Target, Immunity protein 22 from Micromonosporaceae: MSYDLAVWEGDPPSDDEAAGETYDALYHRYFENEAQPPTPRILAYVDAVSTRWPDLYGHEAQLFPLSNGLIDEASGPMVYFTMPFNRADEVSAAAAQLAADHGLVCYDPRWAHARPAAGHEH

Starting nanobody binder, numbered sequentially along the chain: QLQLVESGGGLVQAGGSMRLSCAASGSIRGVFHGWHRQAPGKQRELVAAINPVDTYYDDSVKGRFTISRDNTKNTVYLQMNSLKVEDTAVYYCARYTGSFLDEADYWGQGTQVTVSS

Predicted starting complex, target first:
Amino acid sequence: MSYDLAVWEGDPPSDDEAAGETYDALYHRYFENEAQPPTPRILAYVDAVSTRWPDLYGHEAQLFPLSNGLIDEASGPMVYFTMPFNRADEVSAAAAQLAADHGLVCYDPRWAHARPAAGHEH
Amino acid sequence: QLQLVESGGGLVQAGGSMRLSCAASGSIRGVFHGWHRQAPGKQRELVAAINPVDTYYDDSVKGRFTISRDNTKNTVYLQMNSLKVEDTAVYYCARYTGSFLDEADYWGQGTQVTVSS
């Protein structure tokens, strides 16, 4: 079992419903159609994540012997970011913070909410 | 509108090997894909599943079957070794958003695997 986050380049959503609509459009466009080269900002984010958790997302990880790490799971302005469930609390929190640091939107498709919560400043 | 198409099935003797392919019409990145099988008169059962960080195998196939994926070809594979007559079934490819314990979002039409003794 795994936990998932979607991270994408775009304007911060006004609320979780807007985030969900954007997620659905990007997922369909880039993850149910022909993949596109990742954007430079997504590349930088994936590099930061891969550096932070080389055991999970580095190109030398035992994640998948046929995979070149997390970058191979990105398409266009989006990466669909999976993690083992037993690491999810630690990894998802830090990955969401890294997304914010890179000016990216982070969304939890299972619970249908942005991370940090959209439309809430405090 | 995503399409999944299985291939590679056929007749094989017990003890033999076979590789199934599941070609997707779009990207397979990020999410779980899996193989189910349905023997005559039985319920469809999950055989194996894979995403970028995890794999699952049913106990009846562990050590004999290997699931894998190739993002550049949008293809998921099931390598089946040491086949037994009880592996005879129609094998279906599936795609999930979220857990493979939930219902699949997309299914293929299936490919027949027949293992003769």
């Amino acid at each position: 079992m795994s936990y998932d986050l979607a991270v994408w380049e775009g304007d911060p959503p006004s609320d979780d419903e807007a985030a969900g609509e954007t997620y659905d459009a990007l997922y369909h466009r880039y993850f149910e159609n022909e993949a596109q080269p990742p954007t430079p900002r997504i590349l930088a984010y994936v590099d930061a994540v891969s550096t932070r958790w080389p055991d999970l997302y580095g190109h030398e990880a035992q994640l998948f012997p046929l995979s070149n790490g997390l970058i191979d799971e990105a398409s266009g302005p989006m990466v669909y970011f999976t993690m083992p469930f037993n690491r999810a609390d630690e990894v998802s929190a830090a990955a969401a913070q890294l997304a914010a640091d890179h000016g990216l939107v982070c969304y939890d498709p299972r619970w249908a909410h942005a991370r940090p919560a959209a439309g809430h400043e405090h | 509108q995503l399409q999944l198409v299985e291939s590679g099935g056929g007749l094989v003797q017990a003890g033999g090997s076979m590789r199934l392919s599941c070609a997707a019409s779009g990207s397979i990145r990020g999410v779980f894909h899996g193989w189910h099988r349905q023997a005559p008169g039985k319920q469809r059962e999950l055989v194996a599943a894979i995403n970028p960080v995890d794999t699952y195998y049913d106990d009846s196939v562990k050590g004999r079957f290997t699931i894998s994926r190739d993002n550049t070809k949008n293809t998921v594979y099931l390598q089946m070794n040491s086949l037994k007559v009880e592996d005879t079934a129609v094998y279906y490819c599936a795609r999930y958003t979220g857990s493979f314990l939930d219902e699949a979002d997309y299914w293929g039409q299936g490919t027949q695997v027949t293992v003769s003794s």

All structures and binding outcomes here are computed predictions, not experimental measurements.

## Variant 1

Which tag fits the binder's P52A+T97R variant: better, worse or tie?

Prediction: Better. In CDR3, T97 only grazes the target, whereas the longer, positive R97 forms a salt bridge with target D24. This plausibly outweighs the losses: in CDR2, A52 keeps target E73 but gives up F64, and binder R29 and N71 lose contacts with target D72. This variant becomes the parent sequence, the best so far and the basis for further replacements.

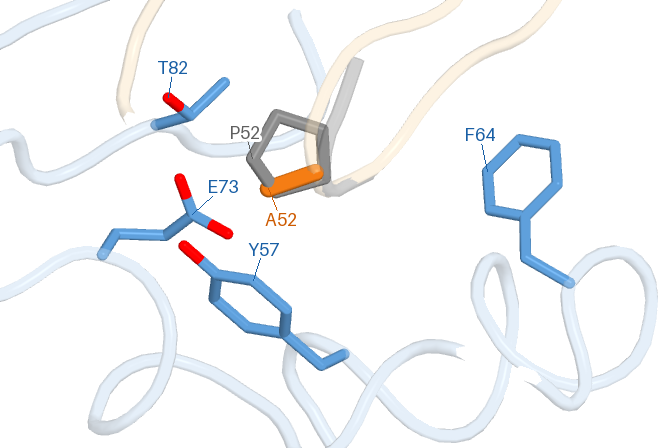
P52A beside target Y57, F64, E73 and T82, with the old side chain gray, the new one orange and target residues blue. Throughout, dashed lines are the polar contacts of just the one model drawn; the text counts only contacts that most of the models share.

## Variant 2

After F32Y+R97T, does the binder attach to the target better than before?

Prediction: No, it attaches far less well. No reliable bound arrangement emerges. Binder F32 in CDR1 only brushes target S2, so losing the salt bridge to target D24 is the likelier cause.

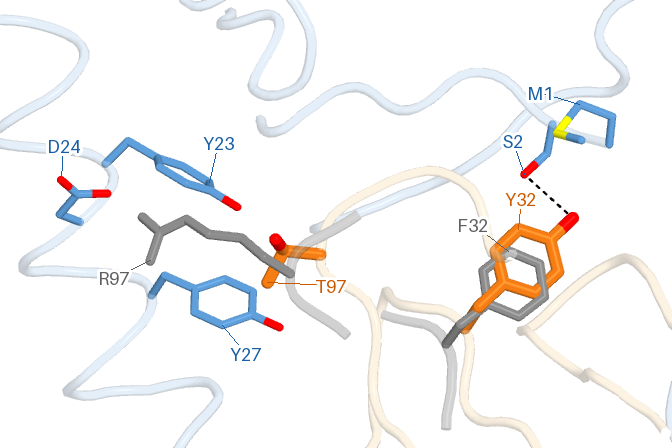
R97T and F32Y with target M1, S2, Y23, D24 and Y27.

## Variant 3

What would you expect if D54E+R97T were applied to the parent sequence?

Prediction: Expect much weaker binding. Binder D54 in CDR2 contacts target M1, but the variant cannot be placed with confidence. It shares R97T with the previous variant, which again points toward the missing arginine.

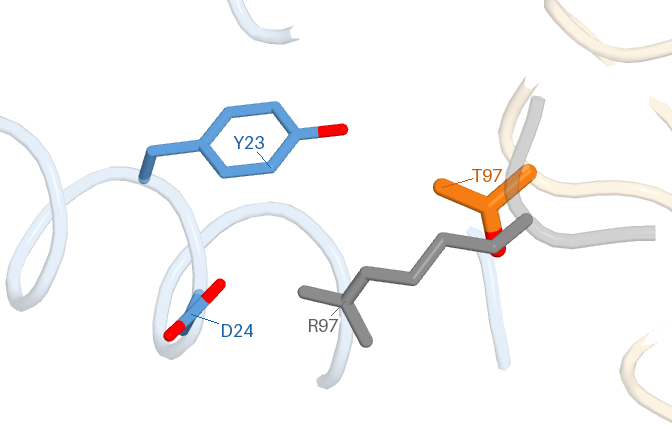
R97T near target Y23 and D24.

## Variant 4

Is V53L+R97T better, worse or a tie?

Prediction: Far worse, with no dependable model of the complex. Binder V53 in CDR2 rests against target Y57, T82, M83 and P84. Leucine may crowd that patch, but its effect cannot be separated from the loss of R97.

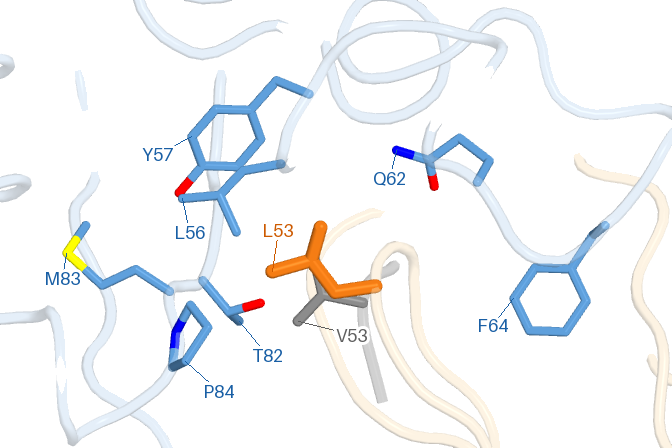
V53L among target Y57, T82, M83 and P84.

## Variant 5

Could you say whether the binder attaches better after F32Y+D54E?

Prediction: Yes, it attaches better. Binder E54 keeps the contacts with target M1 and adds a hydrogen bond to the backbone of S2, probably through its longer reach. Binder Y32 only skims those two residues, though neither replacement is tested alone. Both appeared in poor variants alongside R97T, further implicating that replacement. This becomes the parent sequence.

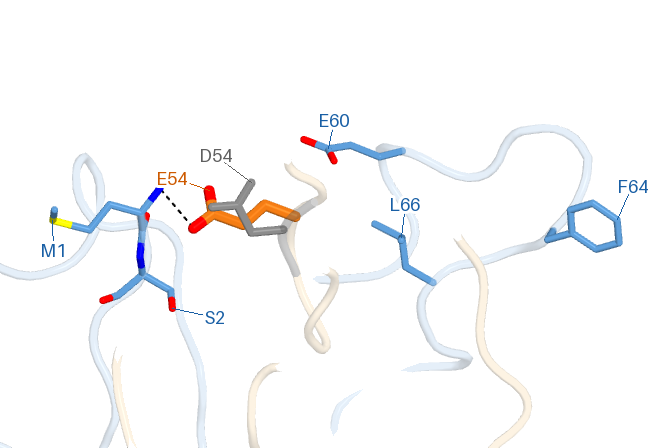
D54E with target M1, S2 and L66.

## Variant 6

What would you expect from T55V+R97G?

Prediction: Expect much weaker binding; the binder finds no convincing position. Its T55 in CDR2 has no stable target contact, while R97 pairs with target D24 and lies against Y27. Glycine can do neither and may also loosen CDR3.

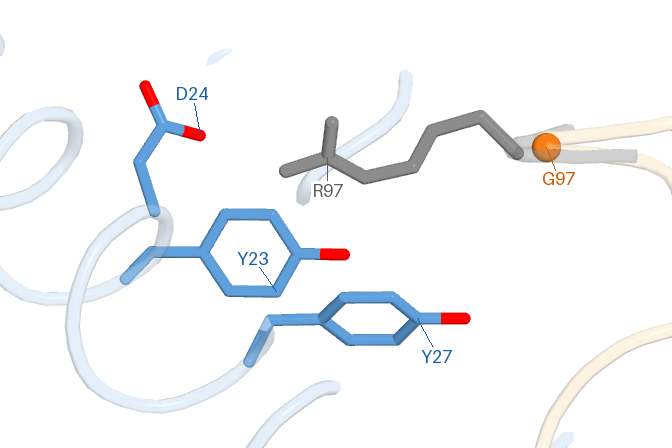
R97G beside target Y23, D24 and Y27.

## Variant 7

How would you tag Y32N+Y106F: better, worse or tie?

Prediction: Worse. In CDR3, F106 still leans on target E32 but lacks the hydroxyl that hydrogen-bonded to it. Binder N32 makes no lasting contact, and neighbouring V31 leaves target Y80. New hydrogen bonds from binder S99 to target D4 apparently do not compensate, and either replacement could be responsible.

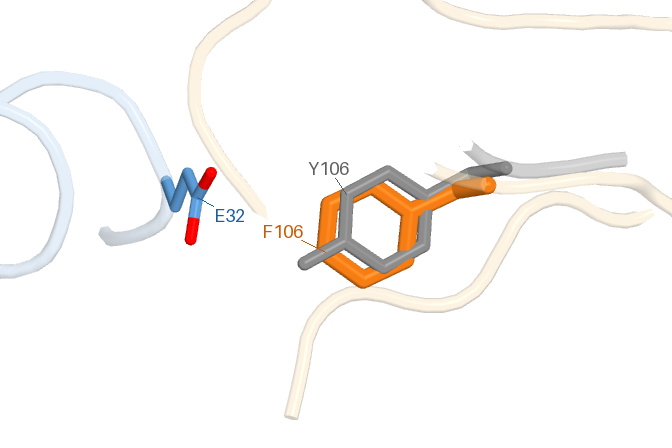
Y106F next to target E32.

## Variant 8

Does the binder attach better after A52P?

Prediction: Yes, far better. Alanine touches only target E73, whereas the restored proline fits against Y57, E73 and T82, and binder T55 now meets target L66. The ring probably both fills space and steadies CDR2. This single replacement joins the parent sequence, and suggests that variant 1 improved despite P52A.

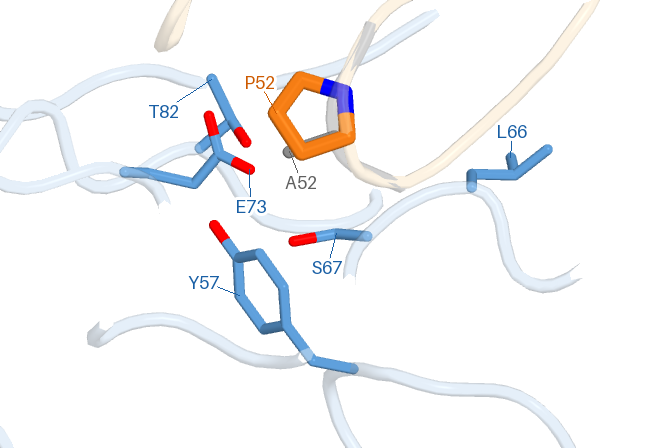
A52P with target Y57, L66, E73 and T82.

## Variant 9

What should happen to binding with V53L+E54D?

Prediction: Expect weaker binding. Binder L53 keeps target M83 but trades Y57, T82 and P84 for S2, L63 and F64. The shorter binder D54 loses the hydrogen bonds to the backbone of target M1 and S2. Poorer fit and shorter reach may both contribute.

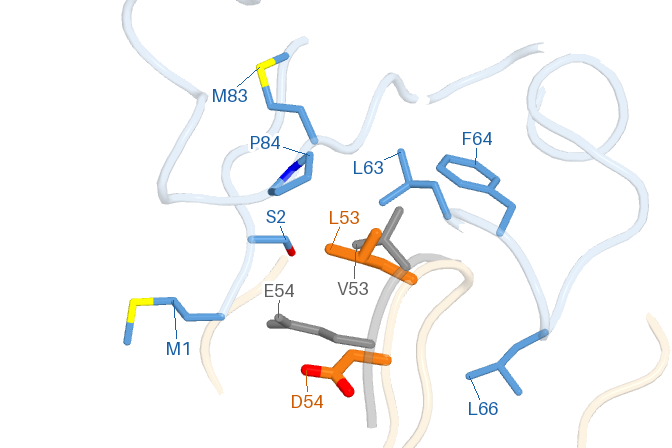
V53L and E54D with target M1, S2, L63, F64 and M83.

## Variant 10

Does P52G+L101F rate as better, worse or a tie?

Prediction: Far worse. Binder G52 has no ring to pack with, and adjacent V53 loses target M83 and P84, consistent with a slacker CDR2. In CDR3, F101 fails to keep leucine's contact with target M1, which may add to the cost.

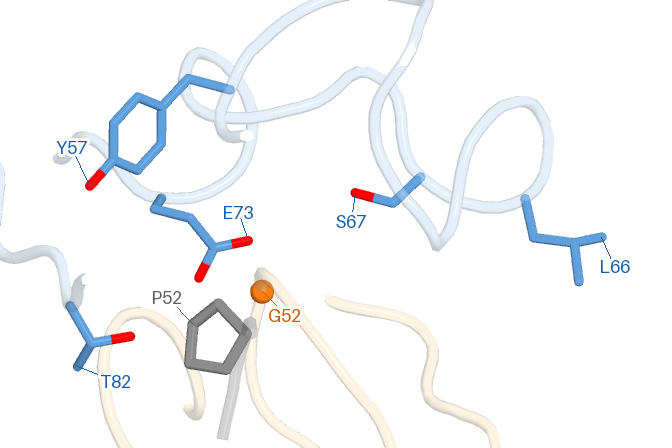
P52G near target Y57, S67, E73 and T82.

## Variant 11

With G26H+V53F, does the binder hold the target better?

Prediction: No, far less well, and no trustworthy complex is available to inspect. Phenylalanine may be too large for the patch that binder V53 occupies. In CDR1, histidine also adds bulk where G26 passes close to target E32, N33 and E34.

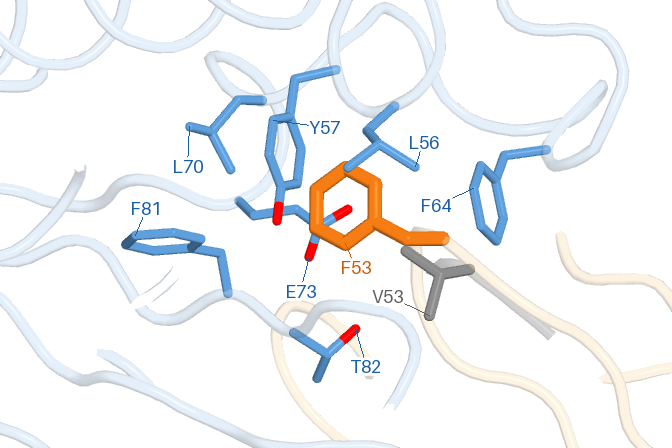
V53F among target L56, Y57, F64 and T82.

## Variant 12

What would you expect if the binder carried V53Q+E54L?

Prediction: Expect much weaker binding. Binder Q53 hydrogen-bonds to target T82 but gives up valine's packing, while the L54 side chain cannot hydrogen-bond to the backbone of target M1 and S2. The site seems to prefer nonpolar at binder position 53 and polar at 54, an order this pair reverses.

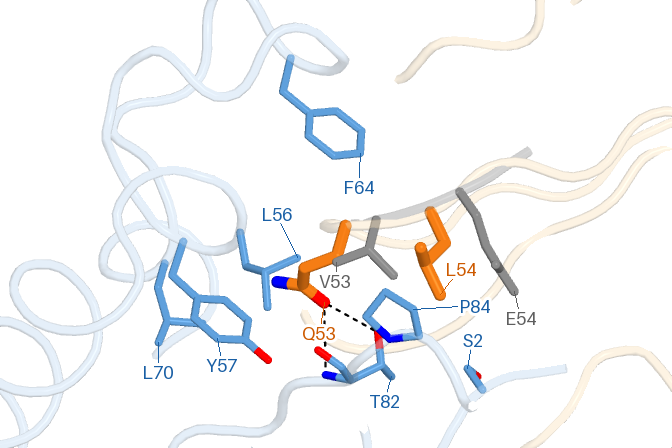
V53Q and E54L with target S2, Y57, T82 and P84.

## Variant 13

Which tag suits P52L: better, worse or tie?

Prediction: Far worse, and the binder's placement becomes uncertain. Leucine is nonpolar too, so proline's advantage against target Y57, E73 and T82 probably lies in its compact shape and constrained backbone, a combination alanine and glycine also lack.

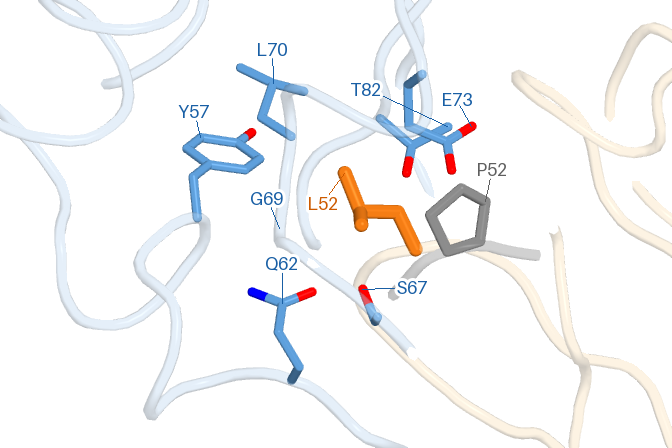
P52L beside target Y57, E73 and T82.

## Variant 14

Is attachment better after G26P+R29K?

Prediction: No, the binder attaches less well, and it shifts on the target. In CDR1, K29 keeps a hydrogen bond to the backbone of target D72 but loses arginine's salt bridge, despite having the same charge. Binder P26 presses against target N33 and E34, while binder S27 loses its backbone hydrogen bond with N33. Either replacement could drive the decline.

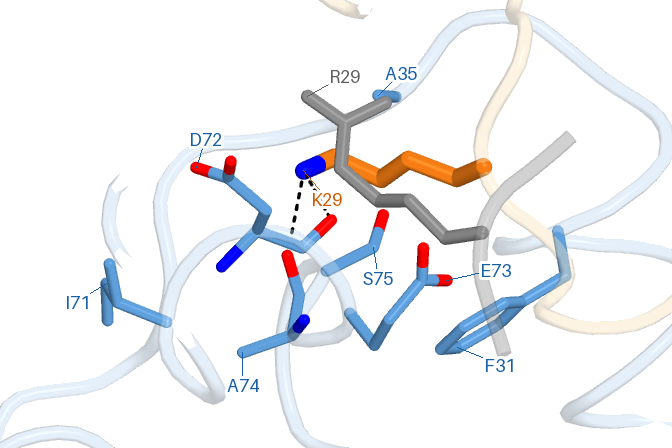
R29K with target F31, A35, D72, E73, A74 and S75.

## Variant 15

What effect would you expect from V53Y+R95Y?

Prediction: Expect much weaker binding. In CDR3, Y95 loses arginine's hydrogen bonds to target Y27 and the backbone of F31. Binder Y53 reaches the backbone of target L56 but leaves Y57, and the binder sits differently. Both the lost bonds and the added bulk may matter.

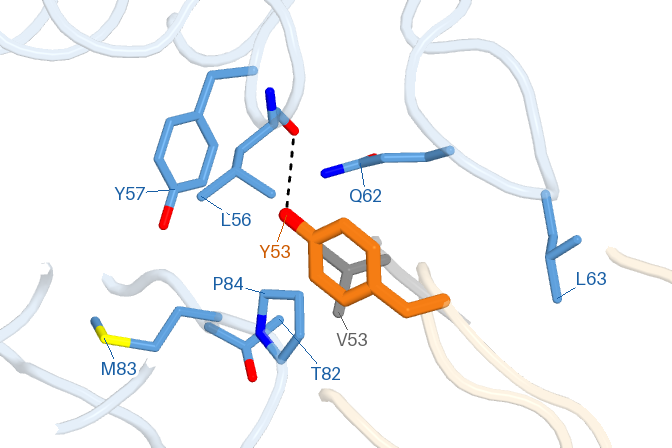
V53Y among target L56, Y57, Q62, T82, M83 and P84.

## Variant 16

Would you tag G26Q as better, worse or a tie?

Prediction: Far worse, with no credible bound arrangement. Binder G26 makes only glancing contact with target E32, N33 and E34, so its contacts do not explain the result. CDR1 may need glycine's small size or backbone freedom here.

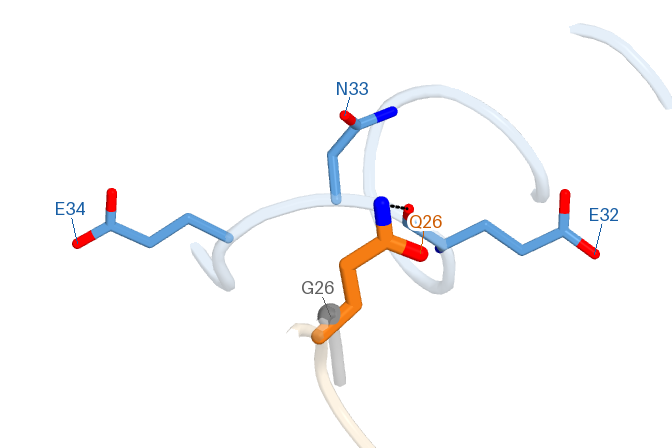
G26Q near target E32, N33 and E34.

## What the predictions favor

The best design is variant 8, which differs from the start by F32Y+D54E+T97R and is predicted to bind far better.

Its sequence: QLQLVESGGGLVQAGGSMRLSCAASGSIRGVYHGWHRQAPGKQRELVAAINPVETYYDDSVKGRFTISRDNTKNTVYLQMNSLKVEDTAVYYCARYRGSFLDEADYWGQGTQVTVSS

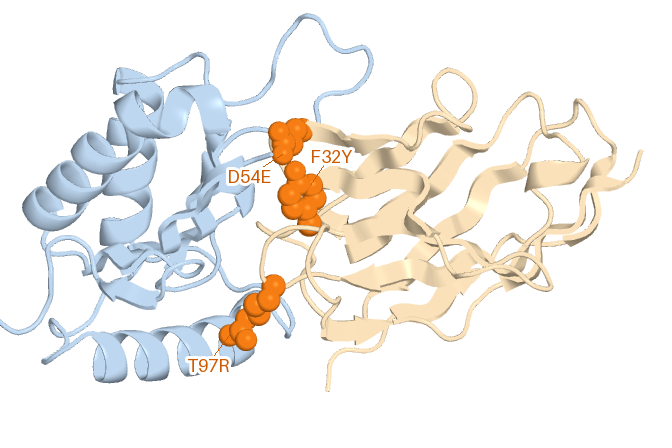
The whole final complex, with the target pale blue, the binder pale orange and side chains that differ from the start as orange spheres.

In CDR2, the predictions favor a rigid proline at 52 and a compact, nonpolar valine at 53, both against target Y57 and T82. Beside them, glutamate at 54 is long enough to hydrogen-bond to the backbone of target M1 and S2.

In CDR3, they favor arginine at 97 for target D24, arginine at 95 for target Y27 and F31, and tyrosine at 106 for target E32. In CDR1, they favor glycine at 26 and arginine at 29, which pairs with target D72. Framework R69 and N71 add polar contacts to the target's acidic D72 and E73 patch, though neither is varied.

The clearest things to avoid are alanine or leucine at binder position 52 and glutamine at 26, each assessed alone. Paired replacements also argue, less directly, against larger or polar side chains at 53, removing the interface arginines, and giving up the hydrogen bonds at 54 or 106.